Q: A tyrosine on a loop of the target, a DUF3304 domain-containing protein from Nitrospirota, lies against the framework of a nanobody binder.

The target sequence is: MGKKAAKLTTIIFLLCAVSSCSWAPSDEEAVNLVKSYYLYYYEGKEVEARVMIRGKYFKECECYPIEFQITMPGRESFKKVFYFFKNEYGAVDVSEFMPKEKGPF

The starting nanobody is: QVQLAETGGGLVQPGGARTLSCAASESIFRMKIMGWYRQAPGKPRELVAEILLNDVPFYGDSLKGRFTISRDNAANTVNLQMNNLAPEDTALYYCNARTFRSGGSVSYWGQGTQVTVSS

The two are predicted to dock like this:
């Protein structure tokens, strides 16, 4: 798992050296960010997550929307969109809500 | 307020290794994300590594597998192992913790620890 993620990151970096690049998280990275999000924001809730639909870069939020199927123990699965964005230092983060487009929020 | 204290910086020869440690004033499991950033003179601060609550690490694009982030639960620290250091790794290294408080995202920063790689 780590080797594949590291290879993908390296390949993306090399390919992007010449032109505008996608920083979108891989499926594995996106799933792990969503699982960690539930651990933090939903009182340690452990979920399964599977990428269903990857959205294109949305300029208004400077983010990538990605739809997941979320499965919680003992409950039916449901679909939910999460928004992936970069902070000012280059770290990818995730939000349940579309980040502010511009301005203070 | 969370206080973060970095240790482990200093002078190191090219090819050398060093471990940075970040101690937190609260449990590291109360943080959404903890990590390390660096800033070289005249350059913007950039991501080095961060670690999620499920222990999944993320690394900055330029590190080429030389750095490893980990948690030390007994010490309540987040550690950065740096190997095969080169002059371009010279920077002030900052610990960062991100949490959610009072309706907003809050970032806490340490004061930084200097790593200098020179022959």
């Amino acid at each position: 798992m780590g080797k594949k993620a590291a290879k993908l990151t390296t390949i993306i970096f090399l390919l992007c050296a010449v032109s505008s690049c996608s920083w979108a998280p891989s499926d594995e990275e996106a799933v792990n960010l969503v699982k960690s999000y539930y651990l933090y924001y939903y009182e340690g809730k452990e979920v399964e997550a599977r990428v269903m639909i990857r959205g294109k870069y949305f300029k208004e939020c400077e983010c990538y929307p990605i739809e997941f199927q979320i499965t919680m123990p003992g409950r039916e699965s449901f679909k939910k969109v999460f928004y992936f964005f970069k902070n000012e230092y280059g770290a990818v983060d995730v939000s349940e809500f579309m980040p502010k487009e511009k301005g203070p929020f | 307020q969370v206080q973060l204290a970095e240790t482990g910086g200093g002078l190191v020869q090219p090819g050398g290794a060093r471990t940075l440690s970040c101690a937190a004033s609260e449990s590291i499991f109360r943080m959404k994300i903890m990590g390390w950033y660096r800033q070289a003179p005249g350059k913007p601060r950039e991501l080095v590594a961060e670690i999620l609550l499920n222990d999944v690490p993320f690394y900055g694009d330029s590190l080429k597998g030389r750095f490893t982030i980990s948690r030390d639960n007994a010490a309540n620290t987040v550690n950065l192992q740096m190997n095969n250091l080169a002059p371009e790794d010279t920077a002030l290294y900052y610990c960062n913790a991100r949490t959610f408080r009072s309706g907003g995202s809050v970032s806490y920063w340490g004061q930084g620890t200097q790593v200098t790689v020179s022959s």

How do they meet?

A: Structures and binding changes alike come from a model's assessment of each interface, not from measurement. Numbering is sequential along each chain, not by antibody convention. That target tyrosine, Tyr89, meets binder Tyr37, Arg45, Leu47 and Trp109. The binder's CDR2 loop lies along a target helix, its Lys32 forms a salt bridge with target Asp93, and its Phe100, in CDR3, rests on target Tyr40 and Tyr41.

Q: What would you anticipate from changing the binder's arginine 30 to phenylalanine, threonine 99 to serine and phenylalanine 100 to arginine?

A: A large decline in predicted binding. Arg30, in CDR1, and Thr99 only graze target Tyr40, while Phe100 supplies aromatic packing. The candidate has no reliable pose, and no single edit can be blamed.

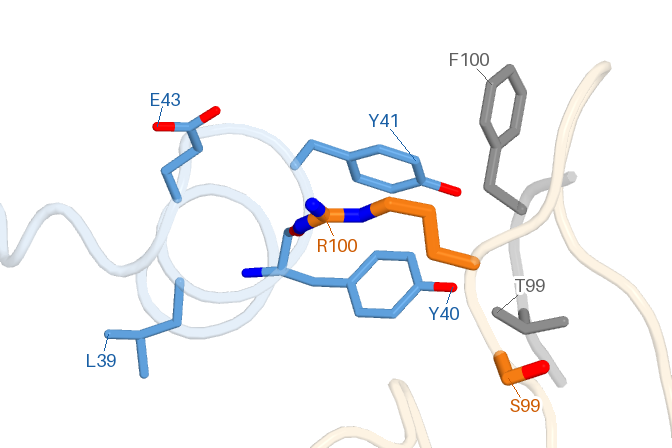
Phenylalanine 100 to arginine and threonine 99 to serine near target Tyr40 and Tyr41, with old side chains gray, new ones orange and target residues blue. Here and below, any dashes link polar atoms that lie close in one sampled model; the text counts only contacts that most of the models share.

Q: Which way does phenylalanine 100 to aspartate shift affinity?

A: Sharply downward, in the prediction. The model cannot place the binder with confidence, perhaps because a small, charged group is a poor partner for the two target rings that Phe100 covers.

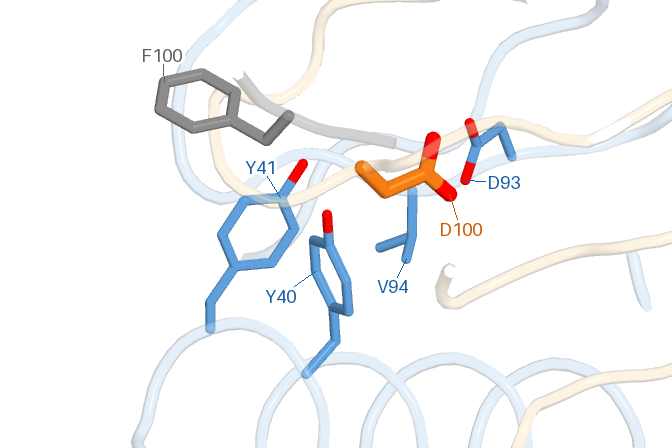
Phenylalanine 100 to aspartate, laid onto the earlier pose near target Tyr40, Tyr41 and Asp93.

Q: Is phenylalanine 100 to tryptophan a downgrade?

A: Yes, a predicted downgrade. The larger ring keeps target Tyr40 and Tyr41 and also reaches target Tyr37 and Val94, so the contacts don't explain the loss. Touching more need not mean fitting better.

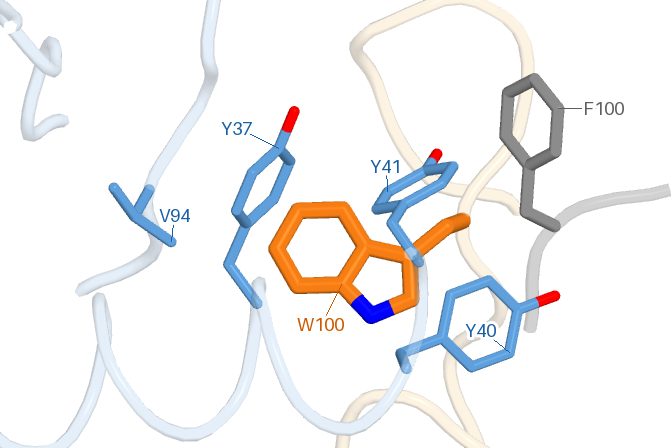
Phenylalanine 100 to tryptophan among target Tyr37, Tyr40, Tyr41 and Val94.

Q: What do you expect from phenylalanine 100 to proline?

A: An improvement in modelled binding, and this becomes the working design. Pro100 trades target Tyr40 and Tyr41 for target Tyr37. Binder Leu53 gains packing against target Ser36, and the backbone of binder Ser102 hydrogen-bonds to target Tyr41. Proline restricts the backbone and may set CDR3 in a suitable shape.

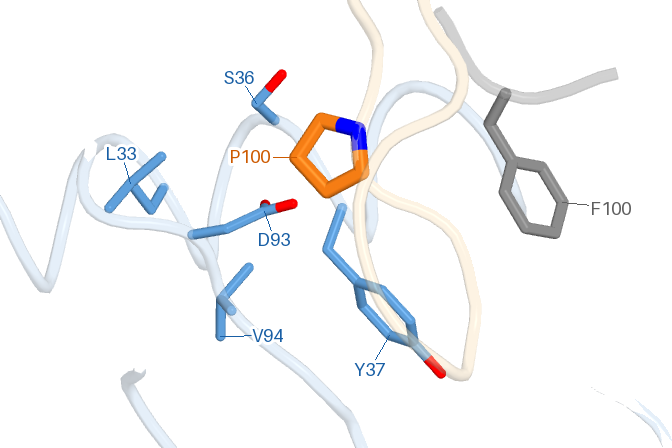
Phenylalanine 100 to proline in the new pose, near target Ser36, Tyr37 and Val94.

Q: Where does lysine 32 to phenylalanine move affinity?

A: Downward, the model predicts. In the working design this CDR1 lysine no longer has a stable partner, and phenylalanine finds none either. The bond from binder Ser102 to target Tyr41 disappears, suggesting an indirect effect on CDR3.

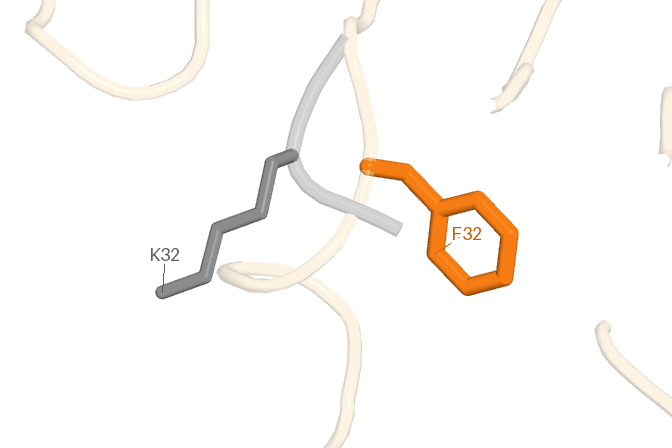
Lysine 32 to phenylalanine, with no target residue close enough to draw.

Q: Should serine 102 to proline count as a downgrade?

A: No, a predicted upgrade, and it joins the working design. Ser102 makes backbone hydrogen bonds to target Tyr41, Ser95 and Glu96. Proline keeps the latter two and nestles against target Tyr37, Tyr41 and Phe97, whose aromatic faces probably suit its ring. Binder Glu50 also ends up near the like-charged target Glu29.

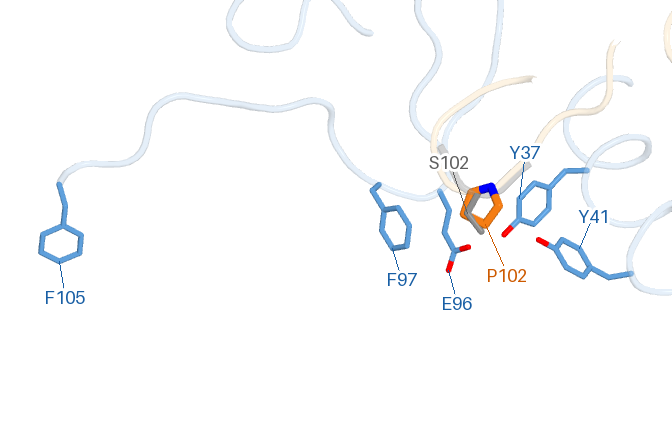
Serine 102 to proline beside target Tyr37, Tyr41, Glu96 and Phe97.

Q: What would glutamate 50 to tryptophan do to binding?

A: The model expects a large decline. The CDR2 edit removes that charge pairing and reaches target Leu33, but the binder shifts. Its Leu47 loses target Tyr89 and Ala91, and its Asp61 loses a salt bridge to target Lys86. The bulk may pry the framework away.

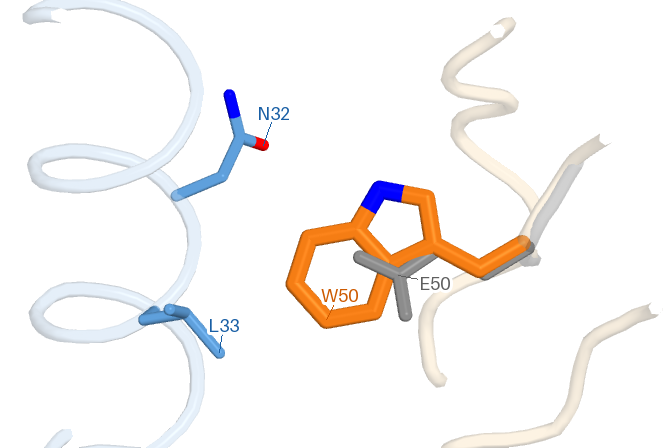
Glutamate 50 to tryptophan in the new pose, near target Asn32 and Leu33.

Q: Predict the direction for glycine 104 to proline.

A: Downward; computed affinity drops. This CDR3 glycine skims target Phe85 and the strand from Asp93 to Ser95, whereas proline holds no lasting contact. The pose moves, and although CDR2 gains contacts, binder Arg98 loses its hydrogen bond to the backbone of target Val92. The loop may need glycine's small size or flexibility.

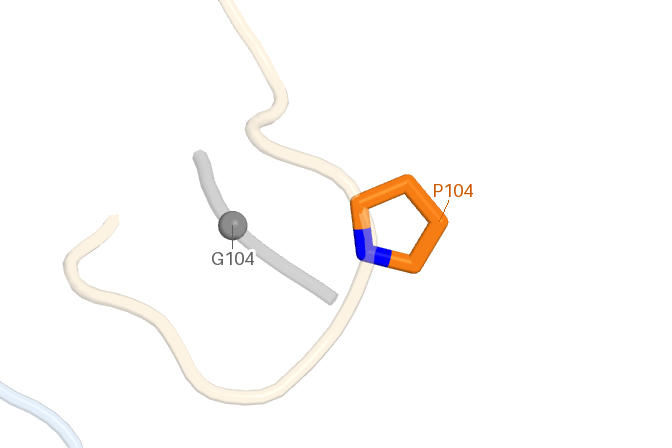
Glycine 104 to proline, with no target residue within drawing range.

Q: Is leucine 53 to serine a step down?

A: Yes, according to the prediction. Leu53, in CDR2, lies against target Lys35, Ser36 and Leu39, while serine instead hydrogen-bonds to Ser36. Both CDR3 prolines also lose some packing. The polar bonds and gains elsewhere apparently fail to compensate.

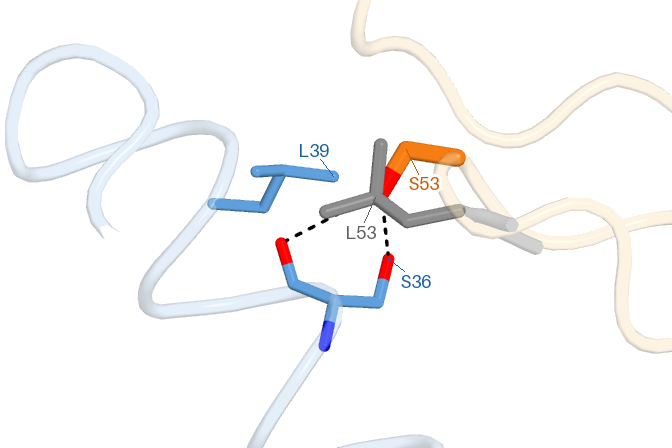
Leucine 53 to serine in the new pose, beside target Ser36 and Leu39.

Q: What do you anticipate from leucine 52 to isoleucine, proline 100 to valine and serine 105 to asparagine?

A: A large predicted decline. In the working design, Leu52 touches target Asn32, Pro100 meets target Ser36 and Tyr37, and Ser105 bonds to target Asp93. The candidate has no dependable pose, and the three effects cannot be separated.

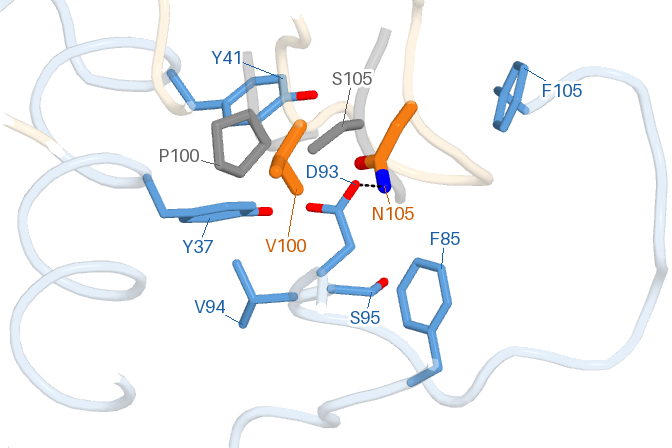
Proline 100 to valine and serine 105 to asparagine near target Tyr37, Asp93 and Val94.

Q: Which way does leucine 52 to serine take affinity?

A: Steeply downward, as modelled. Packing against target Asn32 dwindles to a glancing touch, and binder Glu50 is no longer near target Glu29. These modest changes don't account for so large a drop.

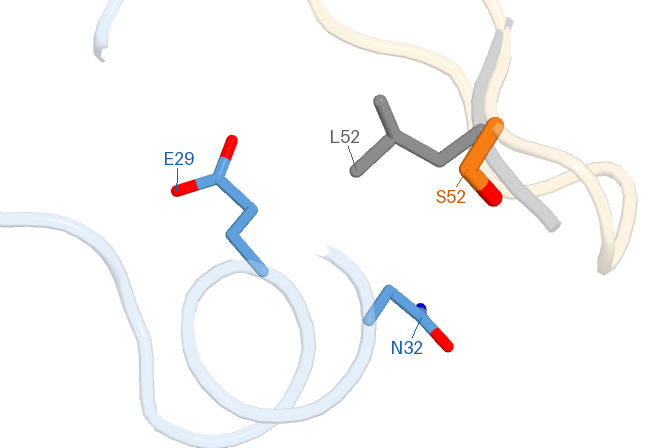
Leucine 52 to serine near target Glu29 and Asn32.

Q: Is leucine 52 to glycine a downgrade?

A: No, essentially a lateral move in the prediction, and Leu52 stays. Glycine also only brushes target Asn32, so losing leucine's bulk cannot alone explain the serine result. New contacts, binder Asn54 with target Glu46 and binder Phe58 with target Asn32, may compensate here.

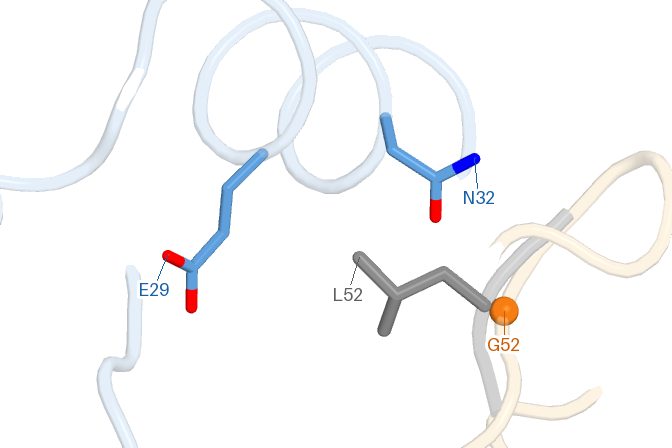
Leucine 52 to glycine near target Glu29 and Asn32.

Q: What outcome would isoleucine 33 to aspartate have?

A: A large decline in computed binding. Ile33, in CDR1, sits against target Ser36, and with aspartate no convincing pose emerges. Burying a charge against the helix may be too costly.

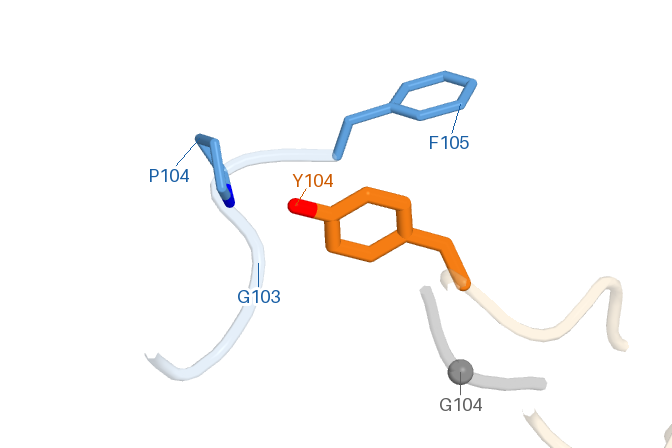
Q: And how does glycine 104 to tyrosine shift affinity?

A: Far downward, in the model. Tyrosine leaves the target strand that glycine skims and meets target Phe105. The pose shifts, with the same gains and losses elsewhere as for proline, again suggesting that this turn needs glycine.

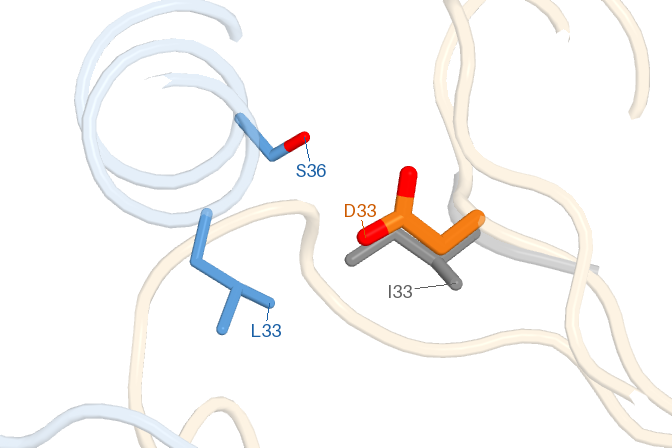
Q: Should glycine 103 to isoleucine be considered a downgrade?

A: Yes, a large predicted one. Binder Gly103 lightly touches target Phe85 and Ser95, and the candidate cannot be placed reliably. A branched side chain may crowd the strand or distort CDR3.

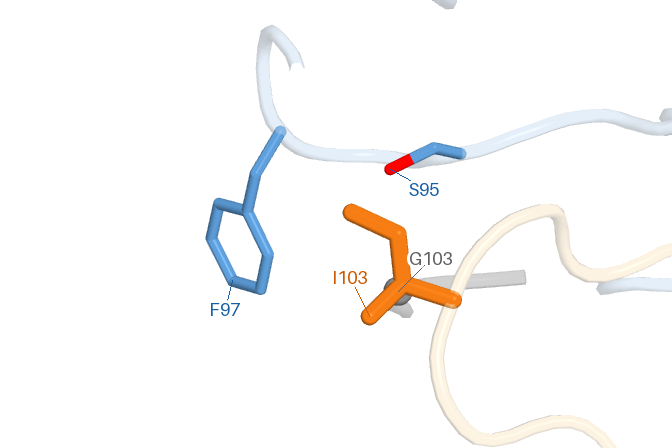
Glycine 103 to isoleucine, laid onto the earlier pose near target Ser95 and Phe97.

Q: What would you expect from valine 56 to lysine, phenylalanine 58 to tyrosine and glycine 103 to alanine?

A: A large decline in predicted binding. Val56 and Phe58, in CDR2, rest on target Glu28 and Glu29 respectively. Lysine might seem suited to that acidic patch, but the candidate has no trustworthy pose, and any of the edits could be responsible.

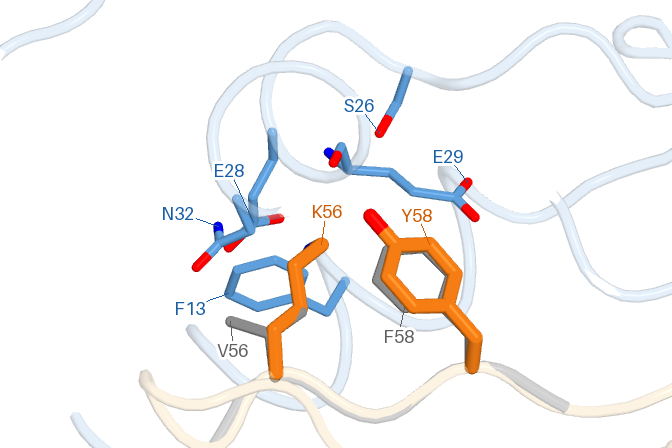
Valine 56 to lysine and phenylalanine 58 to tyrosine, laid onto the earlier pose near target Glu28 and Glu29.

Q: In which direction does serine 105 to asparagine, alone, move affinity?

A: Downward, by prediction. Ser105 hydrogen-bonds to target Asp93 through backbone and side chain, while asparagine scarcely meets it. Binder Arg98 also loses target Val92. The short hydroxyl probably offers a geometry that the longer amide cannot match.

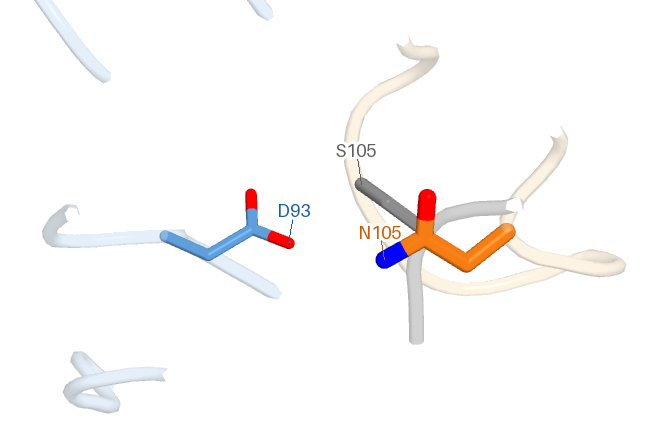
Serine 105 to asparagine in the new pose, beside target Asp93.

Q: Is combining lysine 32 to phenylalanine, phenylalanine 58 to isoleucine and arginine 101 to valine a downgrade?

A: No, a predicted upgrade, and all three enter the working design. Phe32 reaches target Tyr40, where lysine has no stable contact. Val101 settles against target Tyr40 and Tyr41, whereas arginine only grazes that patch. Ile58 keeps the contact with target Glu29, which is no longer close to binder Glu50. Nonpolar cover for the tyrosines plausibly helps, but no edit earns sole credit, and Phe32 alone fares worse in an earlier background.

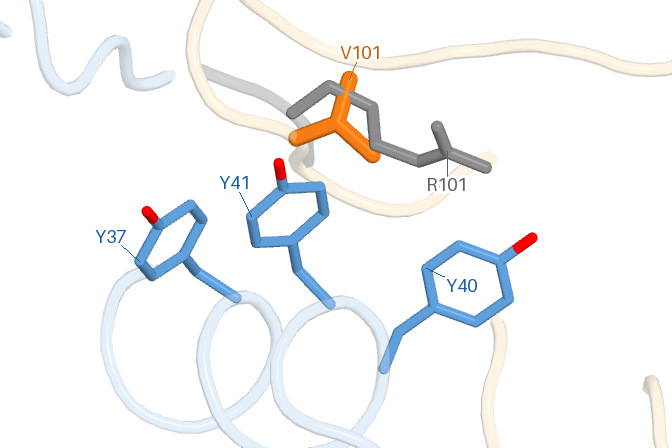
Arginine 101 to valine beside target Tyr37, Tyr40 and Tyr41.

Q: What would aspartate 55 to glycine do?

A: Essentially nothing to predicted binding, so Asp55 stays. Neither residue at this CDR2 position keeps a contact with the target.

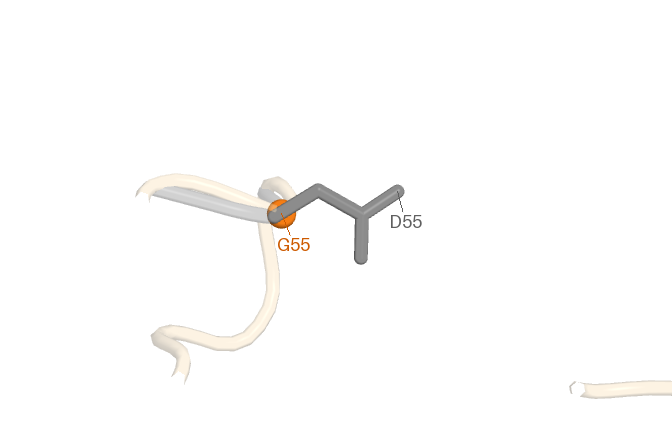
Aspartate 55 to glycine, with no target residue near enough to draw.

Q: Which design is best overall?

A: The one carrying Phe32, Ile58, Pro100, Val101 and Pro102. Its predicted binding is far better than the start's, and its interface is modelled with confidence.

Its sequence is: QVQLAETGGGLVQPGGARTLSCAASESIFRMFIMGWYRQAPGKPRELVAEILLNDVPIYGDSLKGRFTISRDNAANTVNLQMNNLAPEDTALYYCNARTPVPGGSVSYWGQGTQVTVSS

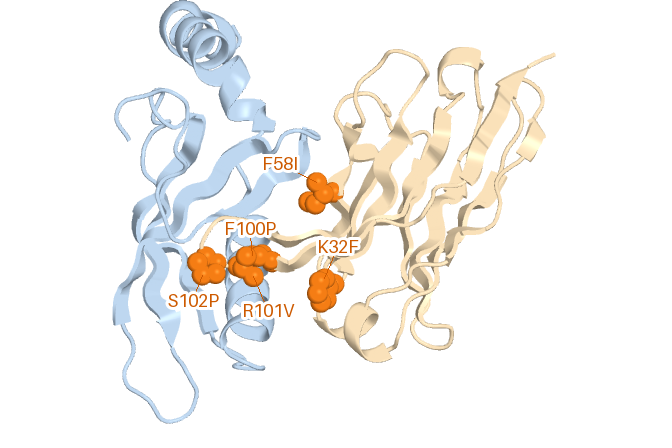
The whole final complex, with the target pale blue, the binder pale orange and side chains that differ from the start as orange spheres.

Q: What does this target want from a binder?

A: The predictions favor compact, nonpolar Pro100, Val101 and Pro102 against the target's aromatic patch of Tyr37, Tyr40, Tyr41 and Phe97, with binder Phe32 alongside in that combination. They favor glycines at binder positions 103 and 104, and polar bonds from binder Arg98 and Ser105 to the target strand at Val92 and Asp93. Nonpolar Ile33 and Leu53 of the binder cover the helix at target Ser36, while the framework holds target Tyr89 and pairs its Asp61 with target Lys86.

They disfavor aspartate at binder position 33 or 100, tryptophan at 50 or 100, serine at 52 or 53, and asparagine at 105. New contacts tend not to pay when they cost the hold on the target's strand or its Tyr89 loop.